Q: The target is a bacterial M28 family peptidase: MDGRVQTPVYEYLKNKYKVDYVDMITEPGPNKILAENSDQVIIASIKRRVEISIHQHGSRSIAIVGHYDCAGNPNSKEVQLEHIKAVKKLIRSWGFQGELQGLWVDENWQVNEV

The starting binder is: QYIALAGMPPVPEEFLDDEDEDDEEARRRGRRGRRANETREQRRARRQRRRQWQQQMAQPTQDFQQFNQQASQQAAQYLAQRAQQAG

Modelled complex:
Amino acid sequence: MDGRVQTPVYEYLKNKYKVDYVDMITEPGPNKILAENSDQVIIASIKRRVEISIHQHGSRSIAIVGHYDCAGNPNSKEVQLEHIKAVKKLIRSWGFQGELQGLWVDENWQVNEV
Amino acid sequence: QYIALAGMPPVPEEFLDDEDEDDEEARRRGRRGRRANETREQRRARRQRRRQWQQQMAQPTQDFQQFNQQASQQAAQYLAQRAQQAG
């Protein structure tokens, strides 16, 4: 994962919510897999990590992050935003009641609420 | 793409309304609220316990990073194997 995408989101979340930590779930395309319900093994792995962060680490805010990728990106911003919407619904269906938001990291490394 | 999770662990009651260590203005006006009768030694001990608690909360973050790295590698290997079997 490119640290230039992670660092802006980390700073955004620390500033907005005054949090002590940020846990990240990093693997290829997790939002797409979740949104499309395309692989139950991967979905279960992601769900377990979300539950560990919430219940063992005390996380109360979740951000679903898409980002600009000018090299070989098969998904447009519009498609990534639709995936974000679907993932928010899925995480709510897991019973999460805290802050849940979509973020877009643009080509200038700026974080945008979506 | 990724998912970021953030929060603040439940703060023990003894650390609620804790003063900023560098707040010279509060020192000049005197302490307020339930800590008005706290001695300097008692404040130092409480702040030491707070630092210890904060260090304990940092360990779960490091553990999660290691766990996520292992789980992400396993997910990538699984997806690659699945793609080979499907081809």

Every structure and binding effect here is a computed prediction, plausible perhaps, but not a measurement.

Is the binder mutation Y78F a gain, a loss or neutral for binding?

A: Neutral, as predicted. It removes a hydroxyl from the binder's second helix, but neither version settles reliably on the target, so there are no contacts to compare. The starting design remains the baseline.

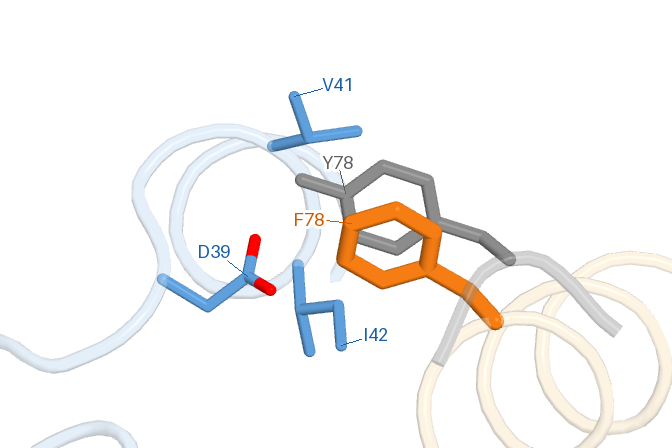
Binder mutation Y78F, with the old side chain gray, the new one orange, and target residues D39, V41 and I42 blue. The close-ups each come from a single predicted structure, whose polar contacts are dashed; only those that persist from model to model count as bonds in the text.

Q: Do I3Y and N68A together push affinity up or down?

A: Down, in the prediction. The binder's first strand gains an aromatic ring and its second helix loses an amide. Placement stays uncertain, so contacts cannot explain the loss, and neither mutation is kept.

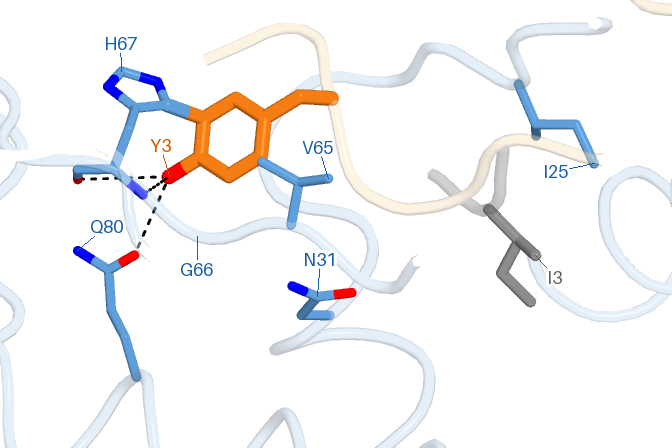
I3Y, with the old binder laid onto the new pose, near target N31, H67 and Q80.

Q: Would L5F with N68S hurt how the binder sticks?

A: Yes, the pair is predicted to hurt. It enlarges a strand side chain and shortens a helix one, still without a dependable pose. Either could be responsible, and the baseline stands.

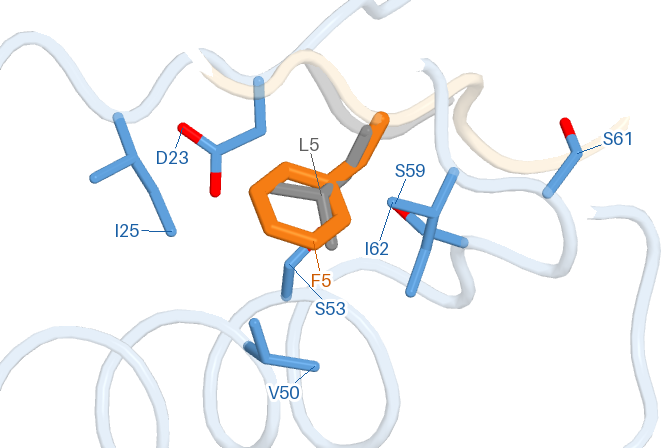
L5F among target I25, V50 and I62.

Q: How would you label F67Y with S72H: gain, loss or neutral?

A: Neutral is the expectation. In this mutant's second helix, Y67 lies against target R49 and I52, while H72 hydrogen-bonds to target T26 and touches E27. These contacts bring no clear advantage, so neither mutation carries forward.

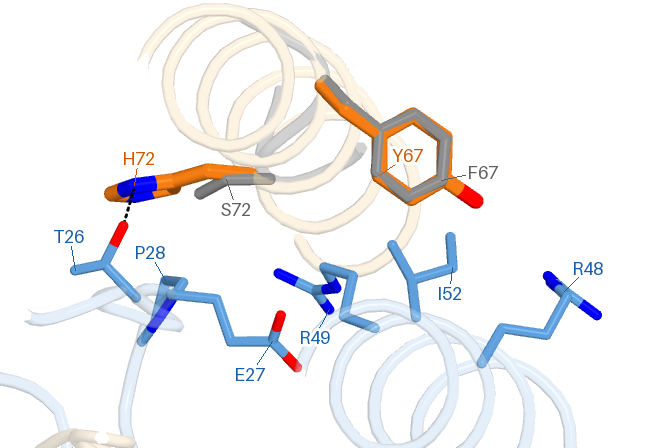
F67Y and S72H beside target T26, E27, R49 and I52.

Q: What is your view of I3E: affinity up or down?

A: Up, by a large predicted margin. The binder now has a well-defined pose, with E3 in its strand resting against target G29, P30 and N31 and hydrogen-bonding to the N31 backbone. A carboxylate can accept a hydrogen bond where isoleucine cannot, which may anchor the strand. This mutant becomes the baseline.

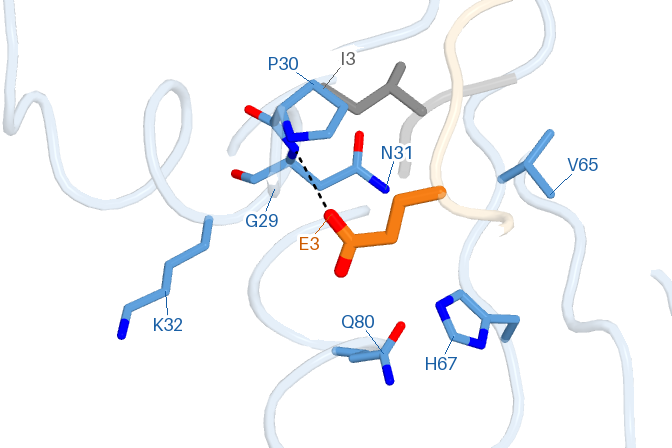
I3E, with the old binder laid onto the new pose, near target G29, P30 and N31.

Q: Would E3H hurt binding?

A: Yes, it is expected to. Histidine stays against target P30 and N31, reaches V65 and G66, and hydrogen-bonds to Q80, but gives up the bond to the N31 backbone. Binder P9 and P10 also lose contacts. That bond may be what distinguishes glutamate, and E3 stays.

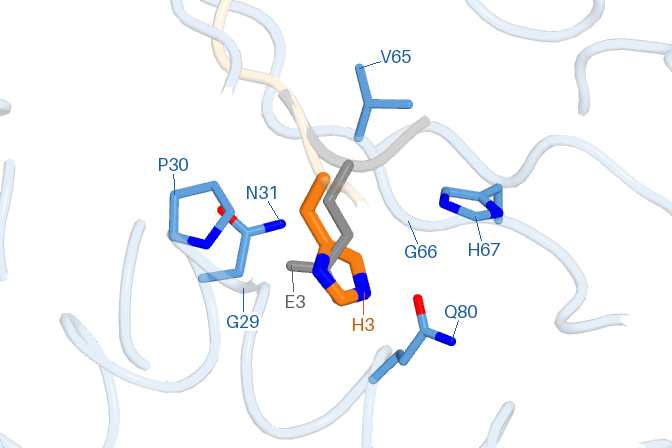
E3H with target P30, N31, V65 and Q80.

Q: Gain, loss or neutral for A6D?

A: A large predicted loss. Binder A6 pairs its backbone with target A63, whereas the aspartate mutant has no reliable placement at all. A charge is probably hard to accommodate at this point in the strand, so alanine remains.

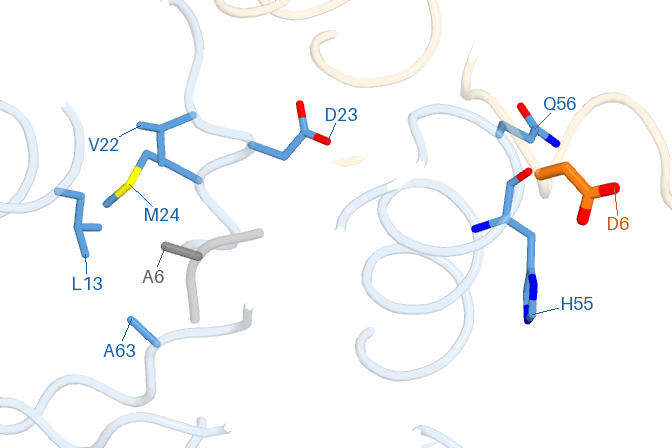
A6D, laid onto the earlier design's pose, near target L13, V22, M24 and A63.

Q: Which way do A4E and T61H together move affinity?

A: Up, according to the prediction. Binder E4 keeps alanine's backbone bond to target V65, adds side-chain contact with M24, T26, V65 and H67, and hydrogen-bonds to H67. In the second helix, H61 touches target Y21 as threonine does. Binder Y2 trades target H67 for E27 and P28, and binder E3 gains a backbone bond to target E27. The visible changes center on the strand, but neither mutation is isolated. Both join the baseline.

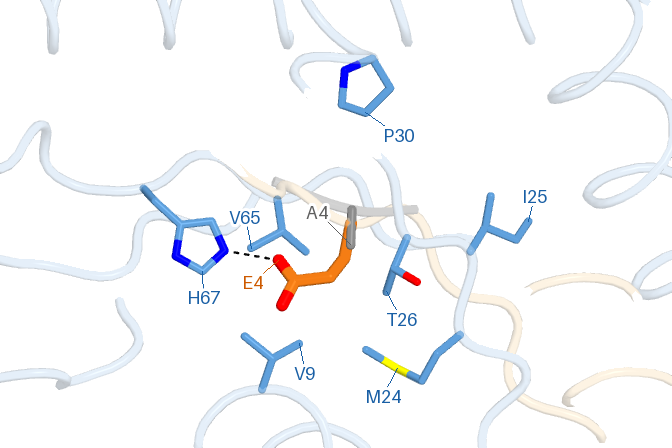
A4E beside target M24, T26, V65 and H67.

Q: Would F64R weaken the binder's hold?

A: Yes, it is predicted to hurt badly. From the second helix, F64 nestles among target D23, I25, R49, I52, S53 and H57. Arginine keeps only D23, forming a salt bridge that apparently cannot replace the ring's broad packing. Binder L5 also loses target P30 and L34. F64 stays.

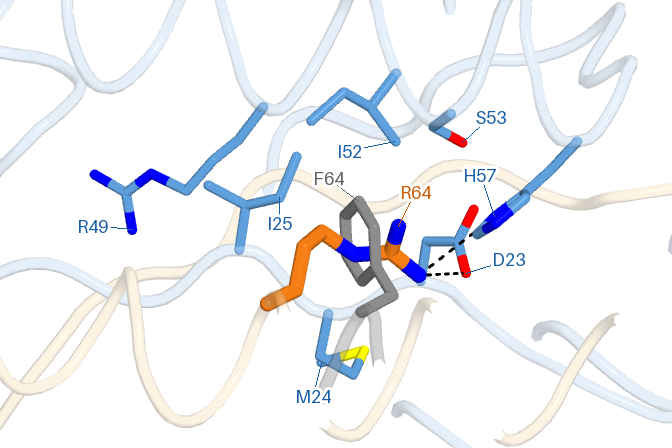
F64R among target D23, I25, R49, I52 and H57.

Q: Would you call L5I a gain, a loss or neutral?

A: Neutral, as modelled. The strand keeps its backbone bond to target I25, while the side chain moves from target P30 and L34 onto I25. One aliphatic residue seems to serve about as well as the other, and the baseline keeps leucine.

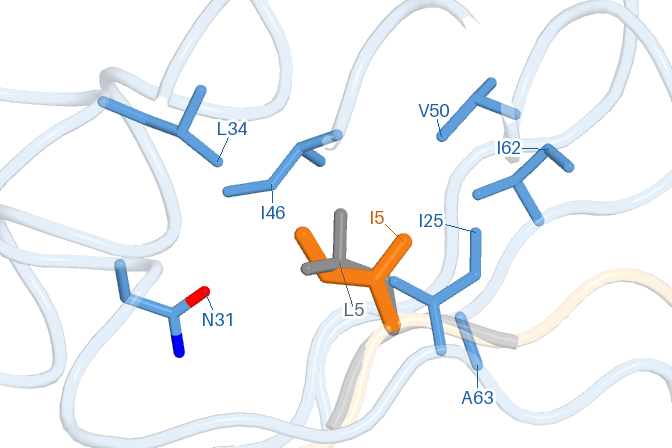
L5I near target I25, L34 and I46.

Q: Do M8Y and M57G raise or lower affinity?

A: Neither, the prediction suggests. At the strand's end, Y8 retains methionine's contacts with target L13, Y17 and V19, but loses I62 and the backbone pairing with S61. In the helix, G57 only grazes target Y21, which M57 leans on. The pair seems tolerated but is not adopted.

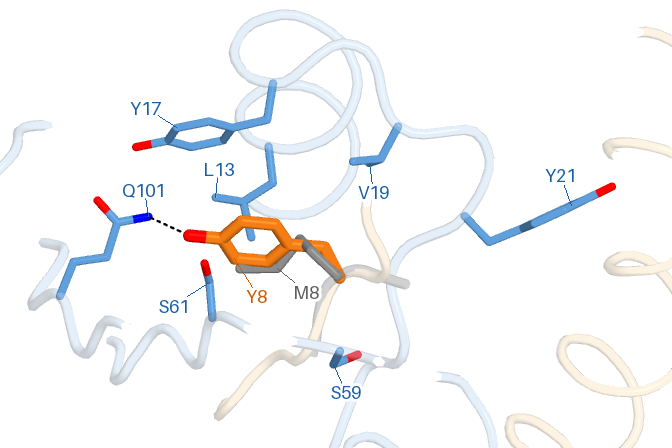
M8Y beside target L13, Y17, V19 and S61.

Q: Would A6K hurt how the binder sticks?

A: Yes, the predicted harm is large. Lysine keeps the backbone bond to target A63 and reaches V9, L13, V22 and M24, while binder Y2 and E3 lose their hold on target E27. The lysine's neighbors are hydrophobic, so burying a charge is a likely cost, which fits A6D too. Alanine stays.

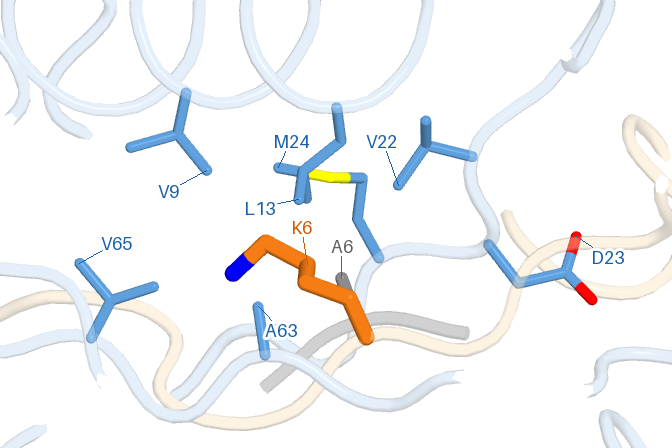
A6K among target V9, L13, V22 and M24.

Q: Which label suits E4I: gain, loss or neutral?

A: Neutral in the prediction, although the pose shifts. Binder I4 pairs with and rests against target I25, replacing glutamate's bonds to target V65 and H67. Binder Y2 moves from target E27 and P28 to N31. The strand seems to find a comparable arrangement, and E4 is retained.

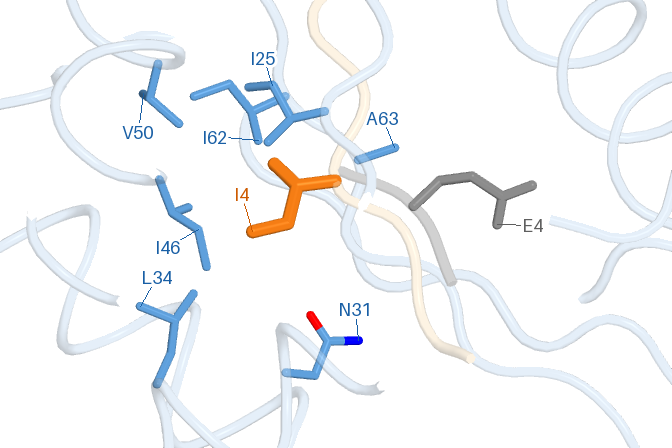
E4I near target I25, L34 and I62.

Q: Does F67Q send affinity up or down?

A: Neither direction is predicted. Binder F67 lies along target R48, R49 and I52, whereas glutamine just brushes I52, and binder N68 stops packing against target R49. This ring appears more dispensable than its contacts suggest, but the baseline is unchanged.

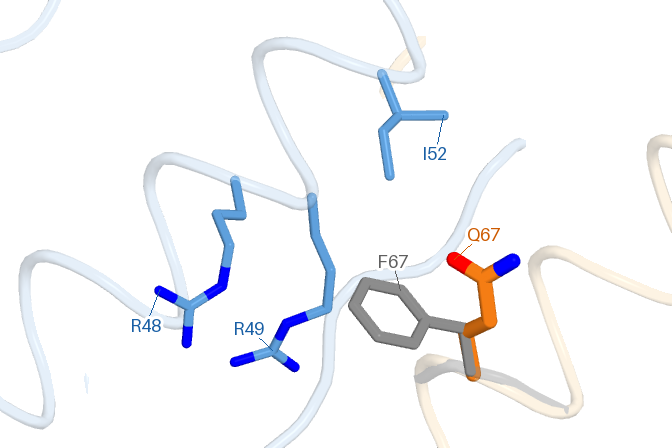
F67Q beside target R48, R49 and I52.

Q: Would Y2W with F64M harm binding?

A: Yes, a loss is expected. The pose shifts, and binder W2 meets target N31, L34, I64, V65 and V87 instead of T26, E27 and P28, while the strand changes backbone partners. Binder M64 keeps most of the ring's neighbors but loses target I25. The blame cannot be divided, and neither mutation is kept.

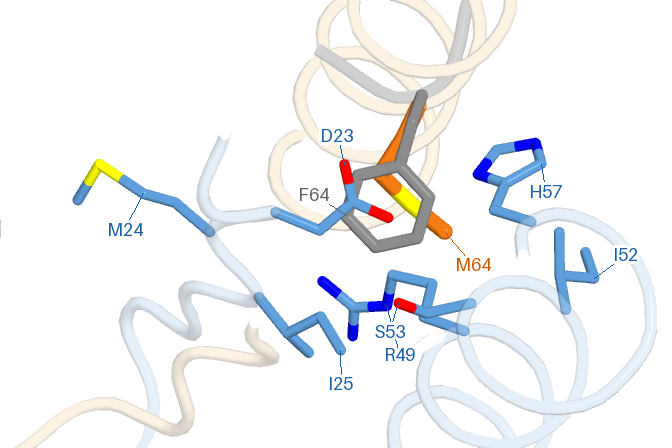
F64M among target D23, I25, R49, I52 and H57.

Q: Is Y2D with E4A a gain, a loss or neutral?

A: Predicted neutral. Binder D2 keeps target P28, leaves T26 and E27, touches C70 and hydrogen-bonds to the G72 backbone. Binder A4 retains only the backbone bond to target V65. New hydrogen bonds from binder E3 to target K32 and N73 may compensate. The baseline holds.

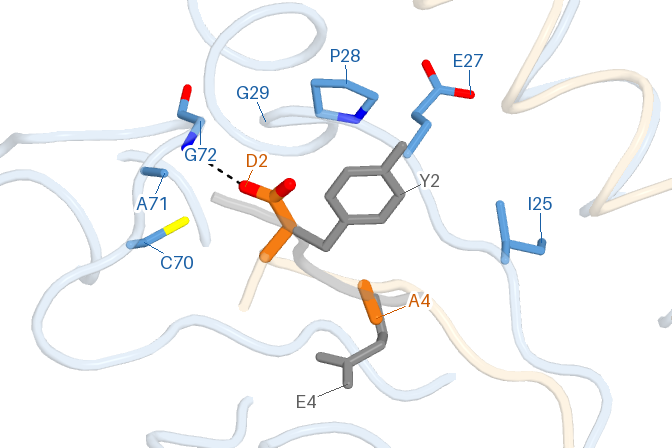
Y2D and E4A near target I25, P28, C70 and G72.

Q: Which design comes out best overall?

A: The one carrying I3E, A4E and T61H, which has a confidently modelled interface and is predicted to bind far better than the start: QYEELAGMPPVPEEFLDDEDEDDEEARRRGRRGRRANETREQRRARRQRRRQWQQQMAQPHQDFQQFNQQASQQAAQYLAQRAQQAG

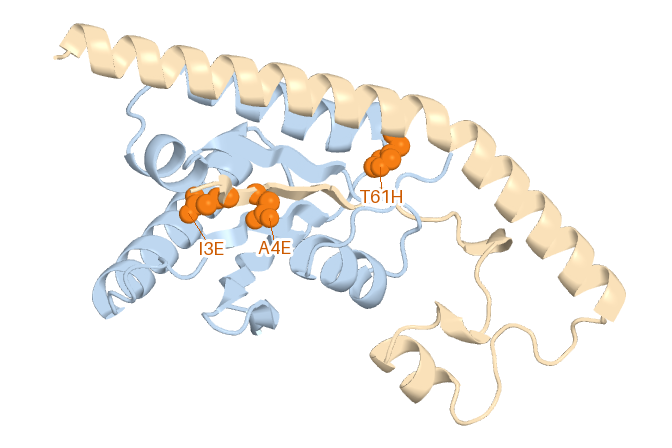
The whole complex, with the target pale blue, the binder pale orange, and the side chains changed by I3E, A4E and T61H as orange spheres.

Q: What does this target want from a binder?

A: The predictions favor a binder strand that pairs its backbone with target D23 to E27 on one side and S61 to V65 on the other. Glutamate at binder position 3, reaching the target's N31 backbone, has the clearest support. Position 6 does best with small, uncharged alanine. Positions 5 and 8 offer hydrophobic side chains with some latitude, and position 4 accepts glutamate without requiring it.

On the binder's second helix, they favor phenylalanine at 64, filling the patch around target I25, I52 and H57, while 67 is more forgiving. Binder N68 hydrogen-bonds to target T26 and R49, and both mutants replacing it fare worse, though each carries another mutation. Binder R50 and R82 form salt bridges with target D20 and D39, whose value is untested. The predictions argue against histidine at binder position 3, and most strongly against either charge at 6 or arginine at 64.